# An antibody Fv against the sheet face of RsfS

The surface covered by this antibody Fv lay across a β-sheet, and its neighbouring loops and helices, in the ribosomal silencing factor RsfS from Anaerofustis. It offered aromatic and aliphatic side chains bordered by charged ones, many of them acidic. Every complex described here was modelled, and every binding outcome was a prediction rather than a measurement.

Target sequence: MNYKEKTQFFIDLLEEKKLTNIYAVDVTDLTAEANTFIIATAGSDRQAKSVCEFIEEKAEEEGLYTSGKEGVELSKWILLDYGDIVIHIFLKDERDFYNLERLWQDGKIIKE

Starting Fv: VH: QITLKESGPTLVKPTQTLTLTCTVSGFSKIHLPRHWIRQPPGKALEWLGVIDPLGRVDYNAAFMSRLTITKDNSKNQVVLTMNNMDPVDTATYYCARIDLETGELAYWGQGTLVTVSS VL: DIQMTQSPSSLSASVGDRVTITCKASQDVGYKFAWYQQKPGKAPKLLIYDVSNLATGVPDRFSGSGYGTDFTFTISSLQPEDIATYFCQQYKEFPITFGQGTKLEIK

Structure prediction before any mutation:
């Protein structure tokens, strides 16, 4: 899978698990560290944790493994780093405070 | 282990521009927000601003007229630039990152003391 | 901006004493509130987040309580290594703001 196919694969998984406000941006021209940045909101810490496990299971079936993850224990804000694709899963309060999608300068919006 | 380190000059003359660099190492080097905070000697901490992974910045309004925060993606660095330095800007400058498990600033650099004097 | 006001500004106590520090926010911050310890020449260390949750590795002699605008920090039995300045912080909204600090000394 190229990074655009990976992006759609992860978006589809997030939608299947009914995460909300899924936002994806192509950042290839902004950084060498990733191609796509994906943000989604979970309704609860239990949902966020369950989705994280689901994403990892489905990604492994495609031969995709995280290079790192953080925040899974309390699941208020989870970061999943797949190299080309970086995924943030937030609870609403944490997302609202940082408002990461507020200004998407120079990025190409894939999904909003 | 996540490590943050501030680097730059320790002595600046009044009216000069300060440039400080925060280098992060460890997991998720540039994919999480980085904060700049300063502490004048014997005084309270002052939050300066935060830069997100996509380069957007929230500034403290008290400083925003002379403060710029940028990132250098190629070097895993966040850069603070403050124009027109004055002796009242003498402080220890810290960069910090949120701990995703607590939602609070738990990862701090050691700080760098910047003295502004003739 | 939300102002954070601590009381007292300094405190002297003996080893084993119960120590209490208070913090008042100028606006309702709910549970978006933390306590930090800072030793001379060192960066701040997070002790308590969301009012009452101990950060990893923090001894249970430290505790916090409160909600909204009024918050309390307690050391149940003061130890020699607790000499530091303690300060509160709100993160309800930007700019993040901190209390002026309480300097704690051992008699």
């Amino acid at each position: 899978m190229n990074y655009k196919e990976k992006t759609q694969f992860f978006i589809d998984l997030l939608e299947e698990k009914k995460l909300t406000n899924i936002y994806a941006v192509d950042v290839t021209d902004l950084t060498a560290e990733a191609n796509t940045f994906i943000i989604a909101t979970a309704g609860s810490d239990r949902q966020a944790k369950s989705v994280c496990e689901f994403i990892e299971e489905k990604a492994e079936e495609e031969g995709l493994y995280t290079s790192g993850k953080e925040g899974v224990e309390l699941s208020k804000w989870i970061l999943l780093d797949y190299g080309d694709i970086v995924i943030h899963i937030f609870l609403k309060d944490e997302r609202d405070f940082y408002n990461l999608e507020r200004l998407w300068q120079d990025g190409k919006i894939i999904k909003e | 282990q996540i490590t943050l380190k501030e680097s730059g000059p320790t002595l600046v003359k009044p009216t000069q521009t300060l440039t400080l660099t925060c280098t992060v190492s460890g997991f998720s080097k540039i994919h999480l927000p980085r904060h700049w905070i300063r502490q004048p000697p014997g005084k309270a901490l002052e939050w300066l601003g935060v830069i997100d992974p996509l380069g957007r910045v929230d500034y403290n309004a008290a400083f925003m007229s002379r403060l710029t925060i940028t990132k250098d993606n190629s070097k895993n660095q966040v850069v603070l630039t403050m124009n027109n330095m004055d002796p009242v800007d003498t402080a220890t400058y810290y960069c910090a990152r949120i701990d995703l498990e607590t939602g609070e600033l738990a990862y701090w650099g050691q700080g760098t003391l910047v003295t502004v004097s003739s | 901006d939300i102002q954070m006001t601590q009381s007292p500004s300094s405190l002297s106590a003996s080893v084993g004493d119960r120590v209490t520090i208070t913090c008042k926010a100028s606006q309702d911050v709910g549970y978006k509130f933390a306590w930090y310890q800072q030793k001379p020449g060192k960066a701040p260390k997070l002790l308590i987040y969301d009012v009452s949750n101990l950060a990893t590795g923090v001894p249970d002699r430290f505790s916090g309580s409160g909600y909204g605008t009024d918050f309390t920090f307690t050391i149940s039995s003061l130890q020699p290594e607790d000499i530091a300045t303690y300060f509160c912080q709100q993160y309800k909204e930007f700019p993040i703001t901190f209390g002026q600090g309480t300097k704690l000394e051992i008699k």

Numbering is sequential along each chain and follows no antibody scheme. Binder residues are marked heavy or light, and unmarked residues belong to the target.

## The aromatic patch and the sheet beside it

The first mutant combined heavy Pro33→Ile with light Asp50→Trp. The proline had rested on Trp77 and Tyr98, and the aspartate had formed a salt bridge with Lys76. For binding to the target, the pair was predicted to be detrimental. Isoleucine reached the same rings, but tryptophan only grazed Lys76. The lost bridge and disturbed packing nearby were both plausible causes.

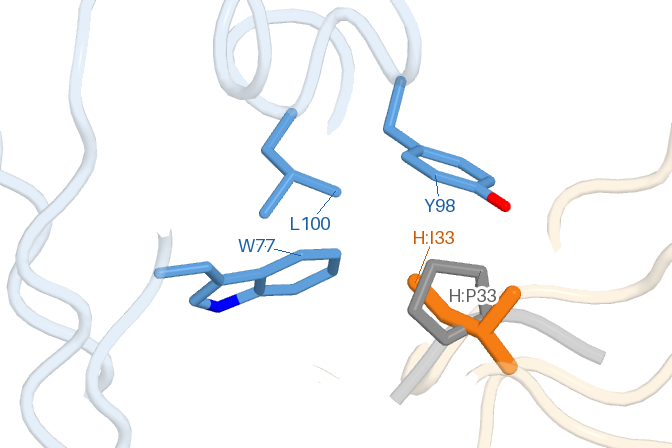
Heavy Pro33→Ile beside Trp77 and Tyr98, with the old side chain gray, the new one orange and target residues blue. These views use one predicted model apiece and draw its polar contacts as dashes; the text goes by what most predictions agree on, which may be fewer bonds.

Heavy His31→Asp replaced a ring lying against Glu33, Leu79 and Val86, while light Lys92→Tyr replaced a residue that just brushed Phe97. This mutant showed reduced binding in the prediction. Tyrosine remained peripheral and aspartate held no stable contact, suggesting that a small acid was a poor substitute between a glutamate and nonpolar side chains.

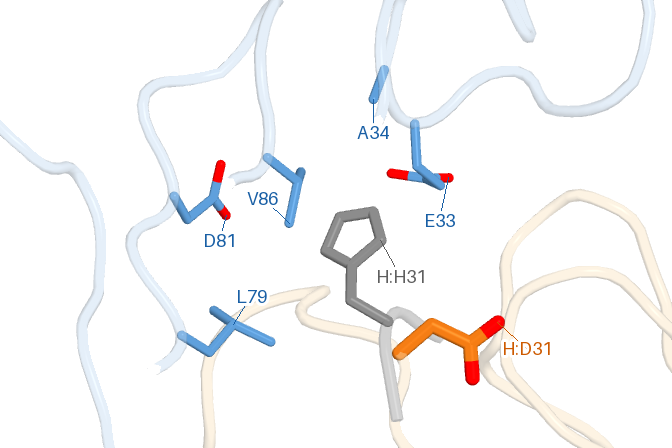
Heavy His31→Asp with Glu33, Leu79, Asp81 and Val86.

## Around the Glu70 strand

Heavy Ser28→Gly came with heavy Glu101→Asp. The serine had skimmed Glu70 and Leu79, and the glutamate had hydrogen-bonded to the backbone from Gly71 to Leu74. The swaps left the Fv a stronger predicted binder, and it became the current lead. Aspartate held the backbone from Gly71 to Glu73. Glycine made no lasting contact, but its neighbour, heavy Lys29, gained a salt bridge to Glu33. A more flexible loop may have allowed this, although neither swap was tested alone.

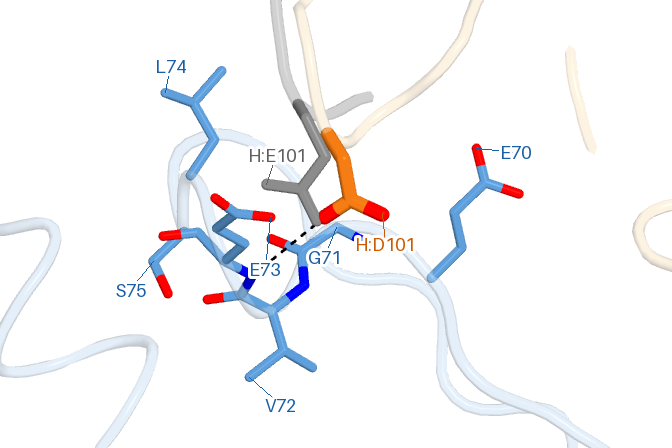
Heavy Glu101→Asp beside the target segment from Glu70 to Ser75.

Heavy Arg97→Trp was paired with light Tyr91→Ile. The arginine had formed a salt bridge with Glu70, while the tyrosine had touched Phe97 and Tyr98, hydrogen-bonding to the latter. With both installed, the Fv was expected to prove an inferior binder. Tryptophan found no steady partner and isoleucine kept only Phe97. Heavy Lys29 picked up a bridge to Glu70, apparently without making good the losses.

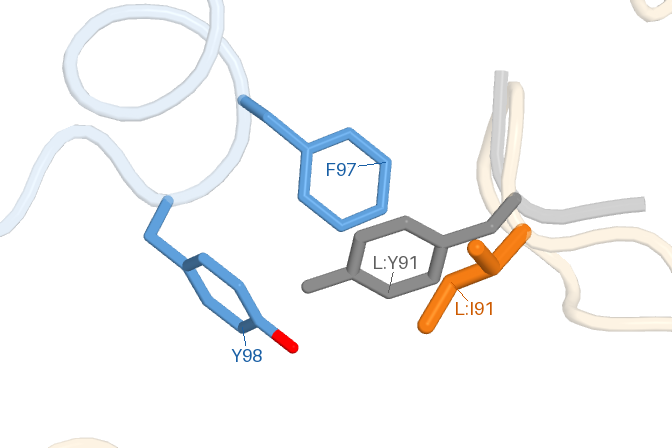
Light Tyr91→Ile with Phe97 and Tyr98.

Heavy Leu32→Val shortened a side chain lying on Trp77 and Leu79, and heavy Asp99→Asn neutralized a charge near Glu70. Against the current lead, the pair lowered predicted affinity. Valine scarcely reached Leu79, and asparagine scarcely reached Glu70. Any relief from repulsion seemed insufficient, but the contacts did not establish which swap bore the cost.

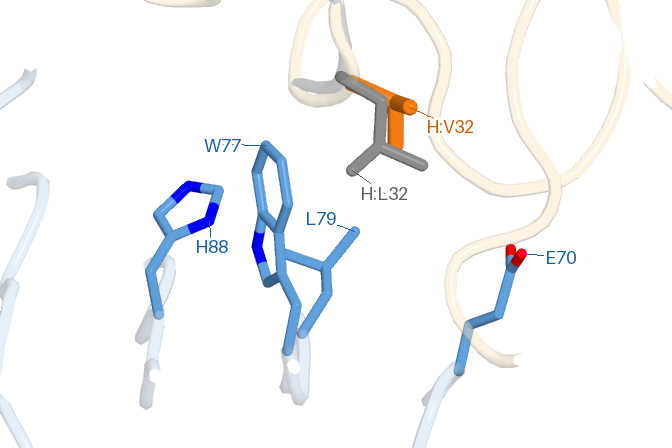
Heavy Leu32→Val with Glu70, Trp77 and Leu79.

## From Phe37 to Tyr98

Heavy Ile30→Leu and heavy Pro53→Met altered residues that had touched Thr31 and Glu33, and Phe37, respectively. For binding, the pair was computed to be beneficial, and both swaps entered the current lead. Leucine made no steady contact, whereas methionine spanned Phe37 and Trp77, and the backbone of heavy His31 gained a hydrogen bond to His88. A long, pliable side chain probably fitted these rings well, though the credit could not be divided.

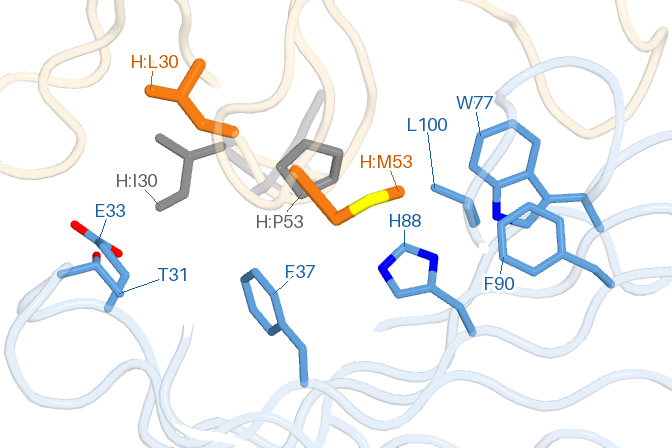
Heavy Pro53→Met and heavy Ile30→Leu with Thr31, Glu33, Phe37, Trp77 and His88.

Heavy Arg97→Tyr changed the salt-bridge partner of Glu70, and light Tyr91→Phe removed the hydroxyl bonded to Tyr98 from a ring resting on Phe97. The mutant showed greatly reduced predicted binding. Phenylalanine stayed on Phe97, but both polar links vanished, and heavy Phe27 came off Leu79 and Asp81. The damage may therefore have spread beyond the swapped positions.

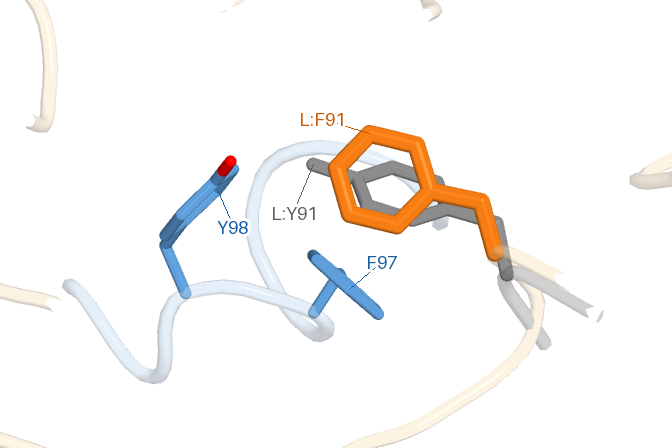
Light Tyr91→Phe with Phe97 and Tyr98.

Heavy Asp52→Asn and heavy Gly103→Met changed residues in marginal contact with Leu100 and Leu74, respectively. They left the Fv a stronger binder in the model and were carried into the current lead. Asparagine hydrogen-bonded to the Tyr98 backbone and settled against Leu100, while methionine lay across Lys76, Trp77 and Glu94. Either could have helped: an amide can donate a hydrogen bond where a carboxylate cannot, and methionine covers surface beyond the reach of glycine.

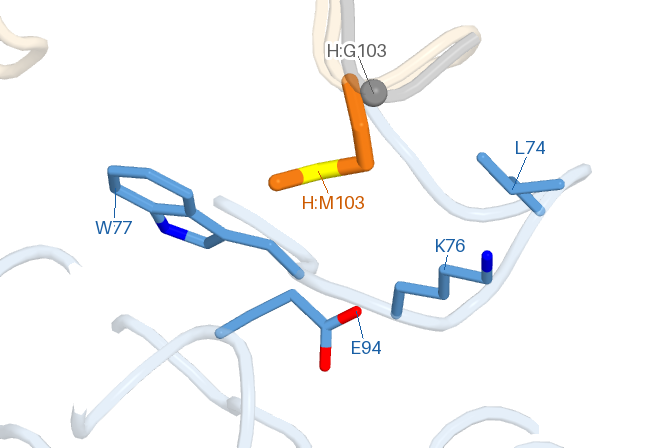
Heavy Gly103→Met with Leu74, Lys76, Trp77 and Glu94.

Heavy Asn52→Asp reverted the amide bonded to Tyr98, and heavy Arg97→Glu reversed the charge paired with Glu70. With these installed, the Fv was predicted to be an inferior binder. Aspartate kept Leu100 but lost the backbone bond, and glutamate had no stable partner. The acids probably could not replace the hydrogen-bond donors at these sites.

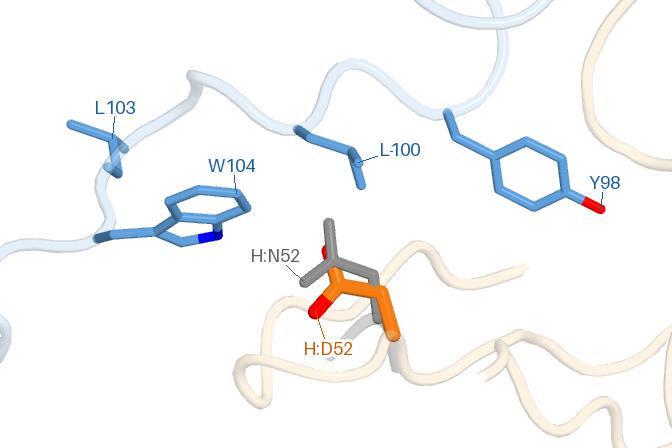
Heavy Asn52→Asp with Tyr98, Leu100 and Leu103.

## The Trp77 surface and its charged borders

Heavy Phe27→Tyr accompanied heavy Leu100→Asp. The phenylalanine had covered Gly68, Lys69, Glu70, Leu79 and Asp81. The leucine had lain on Glu70 and Trp77, with its backbone bonded to Glu70. Relative to the current lead, the swaps sharply lowered computed affinity. Tyrosine left that patch and only grazed Ser67, while aspartate lost the backbone bond and set its charge beside Glu70. Lost packing and repulsion probably compounded each other.

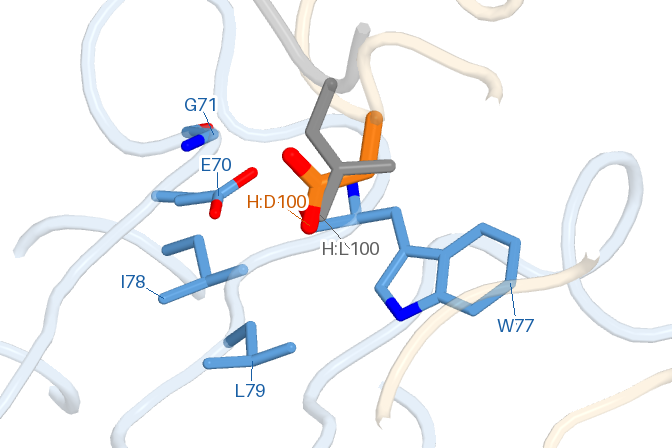
Heavy Leu100→Asp with Glu70, Trp77 and Leu79.

Heavy Pro33→Phe enlarged the residue against Trp77 and Tyr98, and heavy Arg97→Asn replaced the partner of Glu70. For binding, the combination was modelled as detrimental. Phenylalanine met the same rings, but the bridge disappeared and the Fv shifted, with heavy Phe27 leaving Gly68, Lys69 and Glu70. Added bulk or the missing charge could have moved it.

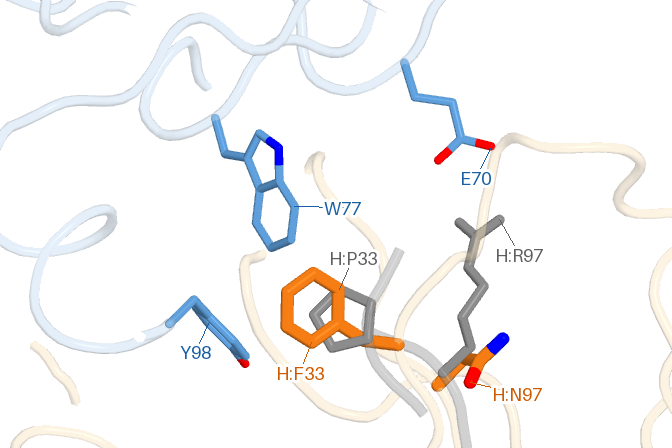
Heavy Pro33→Phe and heavy Arg97→Asn with Glu70, Trp77 and Tyr98.

Heavy Arg56→Asp and light Glu93→Lys each reversed a charge. The arginine had brushed Asn99, Arg102 and Leu103, and the glutamate Phe97. The mutant showed essentially unchanged predicted binding and was not kept. The new side chains only skimmed Asn99 and Phe97, probably too loosely for charge to matter much.

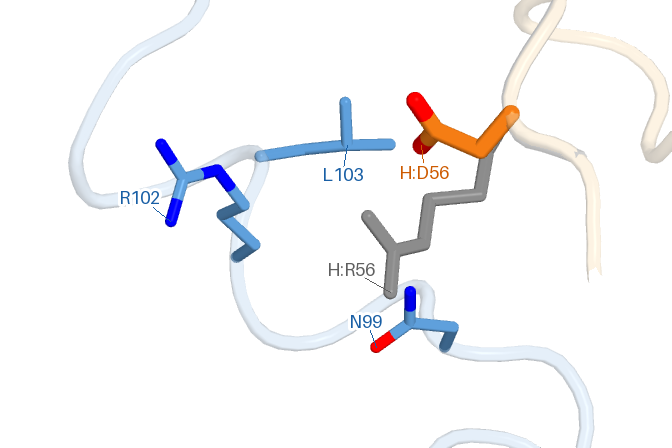
Heavy Arg56→Asp with Asn99, Arg102 and Leu103.

Heavy Leu100→Val trimmed the residue on Glu70 and Trp77, alongside light Lys92→Gln at the fringe of Phe97. The swaps left the Fv a weaker predicted binder. Glutamine stayed marginal. Valine kept the packing partners but lost the backbone bond to Glu70, and heavy Asp101 lost its bond to Gly71, suggesting that β-branching had distorted the loop.

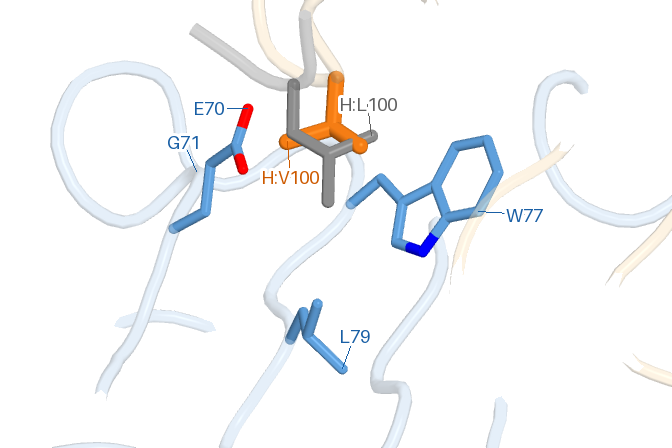
Heavy Leu100→Val with Glu70, Gly71 and Trp77.

Heavy Leu32→Trp enlarged a residue on Trp77 and Leu79, and light Tyr91→Trp enlarged one that by now touched only Phe97. With both installed, the Fv was expected to be an inferior binder. Light Trp91 kept Phe97. Heavy Trp32 hydrogen-bonded to Glu70 but gave up Trp77, and heavy Lys29 lost its bridge to Glu33, perhaps because the indole crowded their loop.

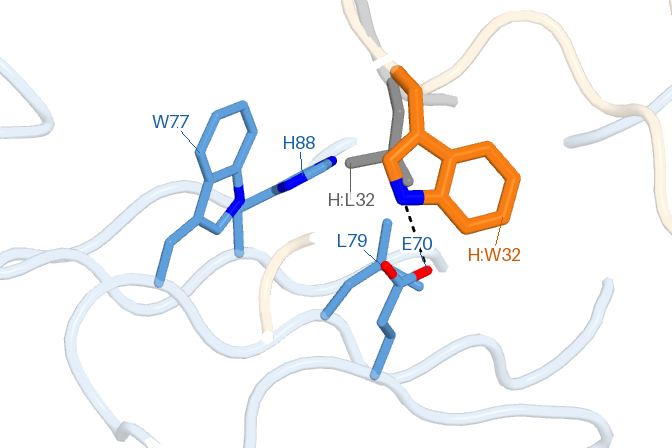
Heavy Leu32→Trp with Glu70, Trp77 and Leu79.

## Between Leu79 and the Arg102 rim

Heavy Val50→Leu lengthened a residue just within reach of Tyr98, while heavy Asp99→Ser removed the acid near Glu70. Predicted affinity stayed near that of the current lead, which was retained. Leucine pressed against Tyr98 and serine skimmed Glu70, but heavy His35 lost its packing and hydrogen bond with Tyr98. Gains and losses may have cancelled.

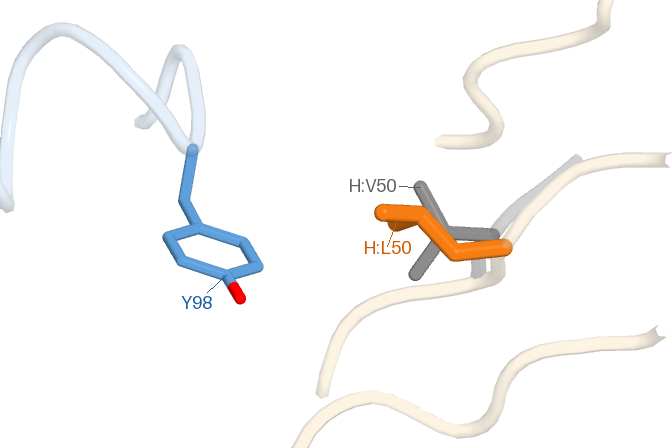
Heavy Val50→Leu beside Tyr98.

Heavy Leu32→Val, at the contact with Trp77 and Leu79, returned with heavy Arg56→Gly at the loose contact around Arg102. For binding, the pair was predicted to be neutral, and it was not adopted. Valine again only grazed Leu79, and glycine hardly met Leu103. Valine's tolerance here cast suspicion on its earlier companion, heavy Asp99→Asn, although the current lead had changed in between.

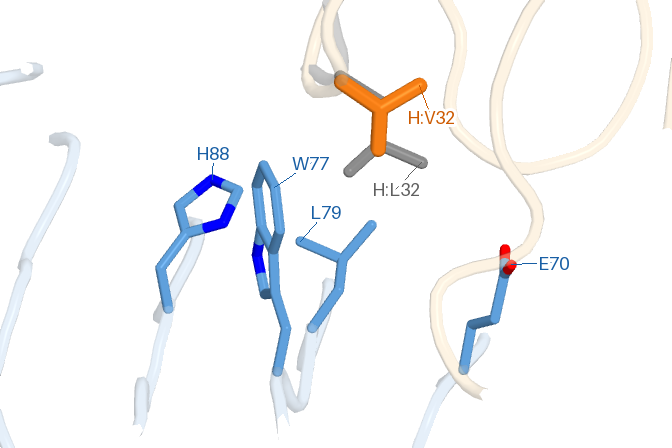
Heavy Leu32→Val with Trp77, Leu79 and His88.

Heavy Leu32→Trp and heavy Arg97→Tyr replaced the leucine on Trp77 and Leu79 and the arginine bridging to Glu70. The mutant showed reduced computed binding. Tryptophan touched only Glu70, tyrosine held nothing steadily, and heavy Phe27 left the stretch from Gly68 to Glu70. Every mutant lacking heavy Arg97 had lost some heavy Phe27 contacts, suggesting that the bridge helped seat that ring.

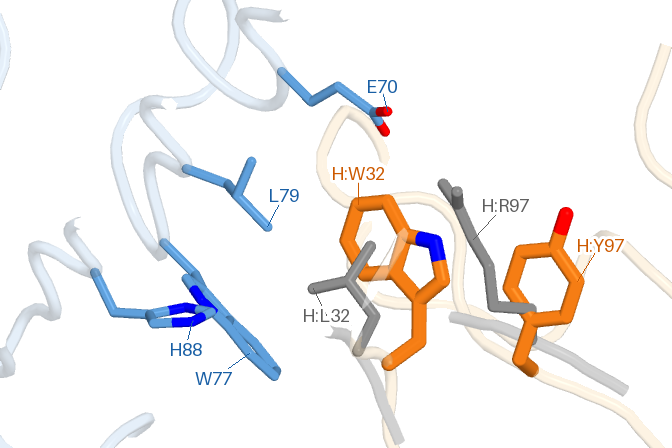
Heavy Leu32→Trp and heavy Arg97→Tyr with Glu70, Trp77 and Leu79.

Heavy Met53→Leu changed a residue by then lying on Phe37, His88 and Leu100, and heavy Arg56→Asp changed the one skirting Arg102. The swaps left the Fv about as good a predicted binder, and the current lead stood. Leucine kept those partners and added Trp77, so it seemed an adequate substitute. Aspartate formed a salt bridge with Arg102 without evident net gain, perhaps because water competes well at the rim.

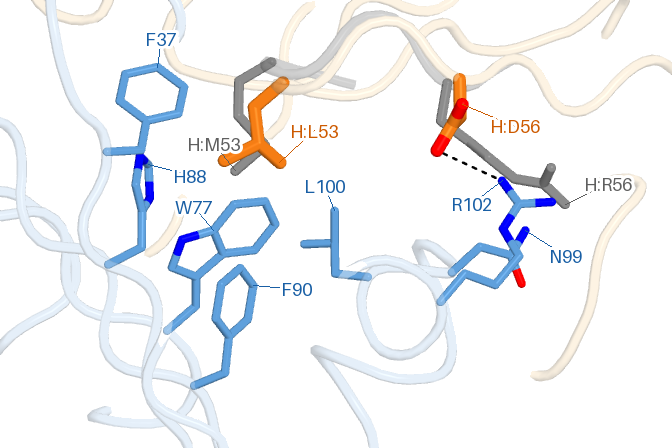
Heavy Met53→Leu and heavy Arg56→Asp with Phe37, Trp77, His88, Leu100 and Arg102.

## The interface as a whole

The best design carried heavy Ser28→Gly, heavy Ile30→Leu, heavy Asp52→Asn, heavy Pro53→Met, heavy Glu101→Asp and heavy Gly103→Met. It was predicted to bind far better than the starting Fv, and its interface was modelled with confidence.

Final Fv: VH: QITLKESGPTLVKPTQTLTLTCTVSGFGKLHLPRHWIRQPPGKALEWLGVINMLGRVDYNAAFMSRLTITKDNSKNQVVLTMNNMDPVDTATYYCARIDLDTMELAYWGQGTLVTVSS VL: DIQMTQSPSSLSASVGDRVTITCKASQDVGYKFAWYQQKPGKAPKLLIYDVSNLATGVPDRFSGSGYGTDFTFTISSLQPEDIATYFCQQYKEFPITFGQGTKLEIK

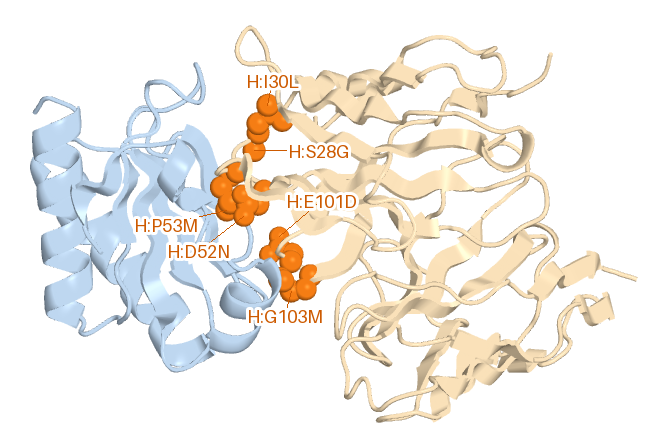
The final complex, with the target pale blue, the binder pale orange and side chains that differ from the start as orange spheres.

The predictions favored close nonpolar cover of the sheet and aromatic patch. Heavy Phe27 lay by Leu79, heavy Pro33 and heavy Ile98 on Trp77 and Tyr98, heavy Leu100 and heavy Met103 on Trp77, and light Tyr91 and light Phe94 on Phe97. Methionine or leucine served at heavy position 53, against Phe37.

Around this core they favored complementary charges: heavy Arg97 for Glu70, heavy Lys29 for Glu33 and light Asp50 for Lys76. They also favored heavy His31 by Val86, and short polar side chains at heavy Asn52 and heavy Asp101 to bond to the target backbone. Heavy position 56 tolerated varied chemistry.

The predictions disfavored replacing heavy Arg97, placing acids at heavy positions 31 or 100, shortening heavy Leu100, and enlarging heavy Leu32 or heavy Pro33. Because the swaps came in pairs, these preferences remained inferences, best supported where different partners gave a consistent result.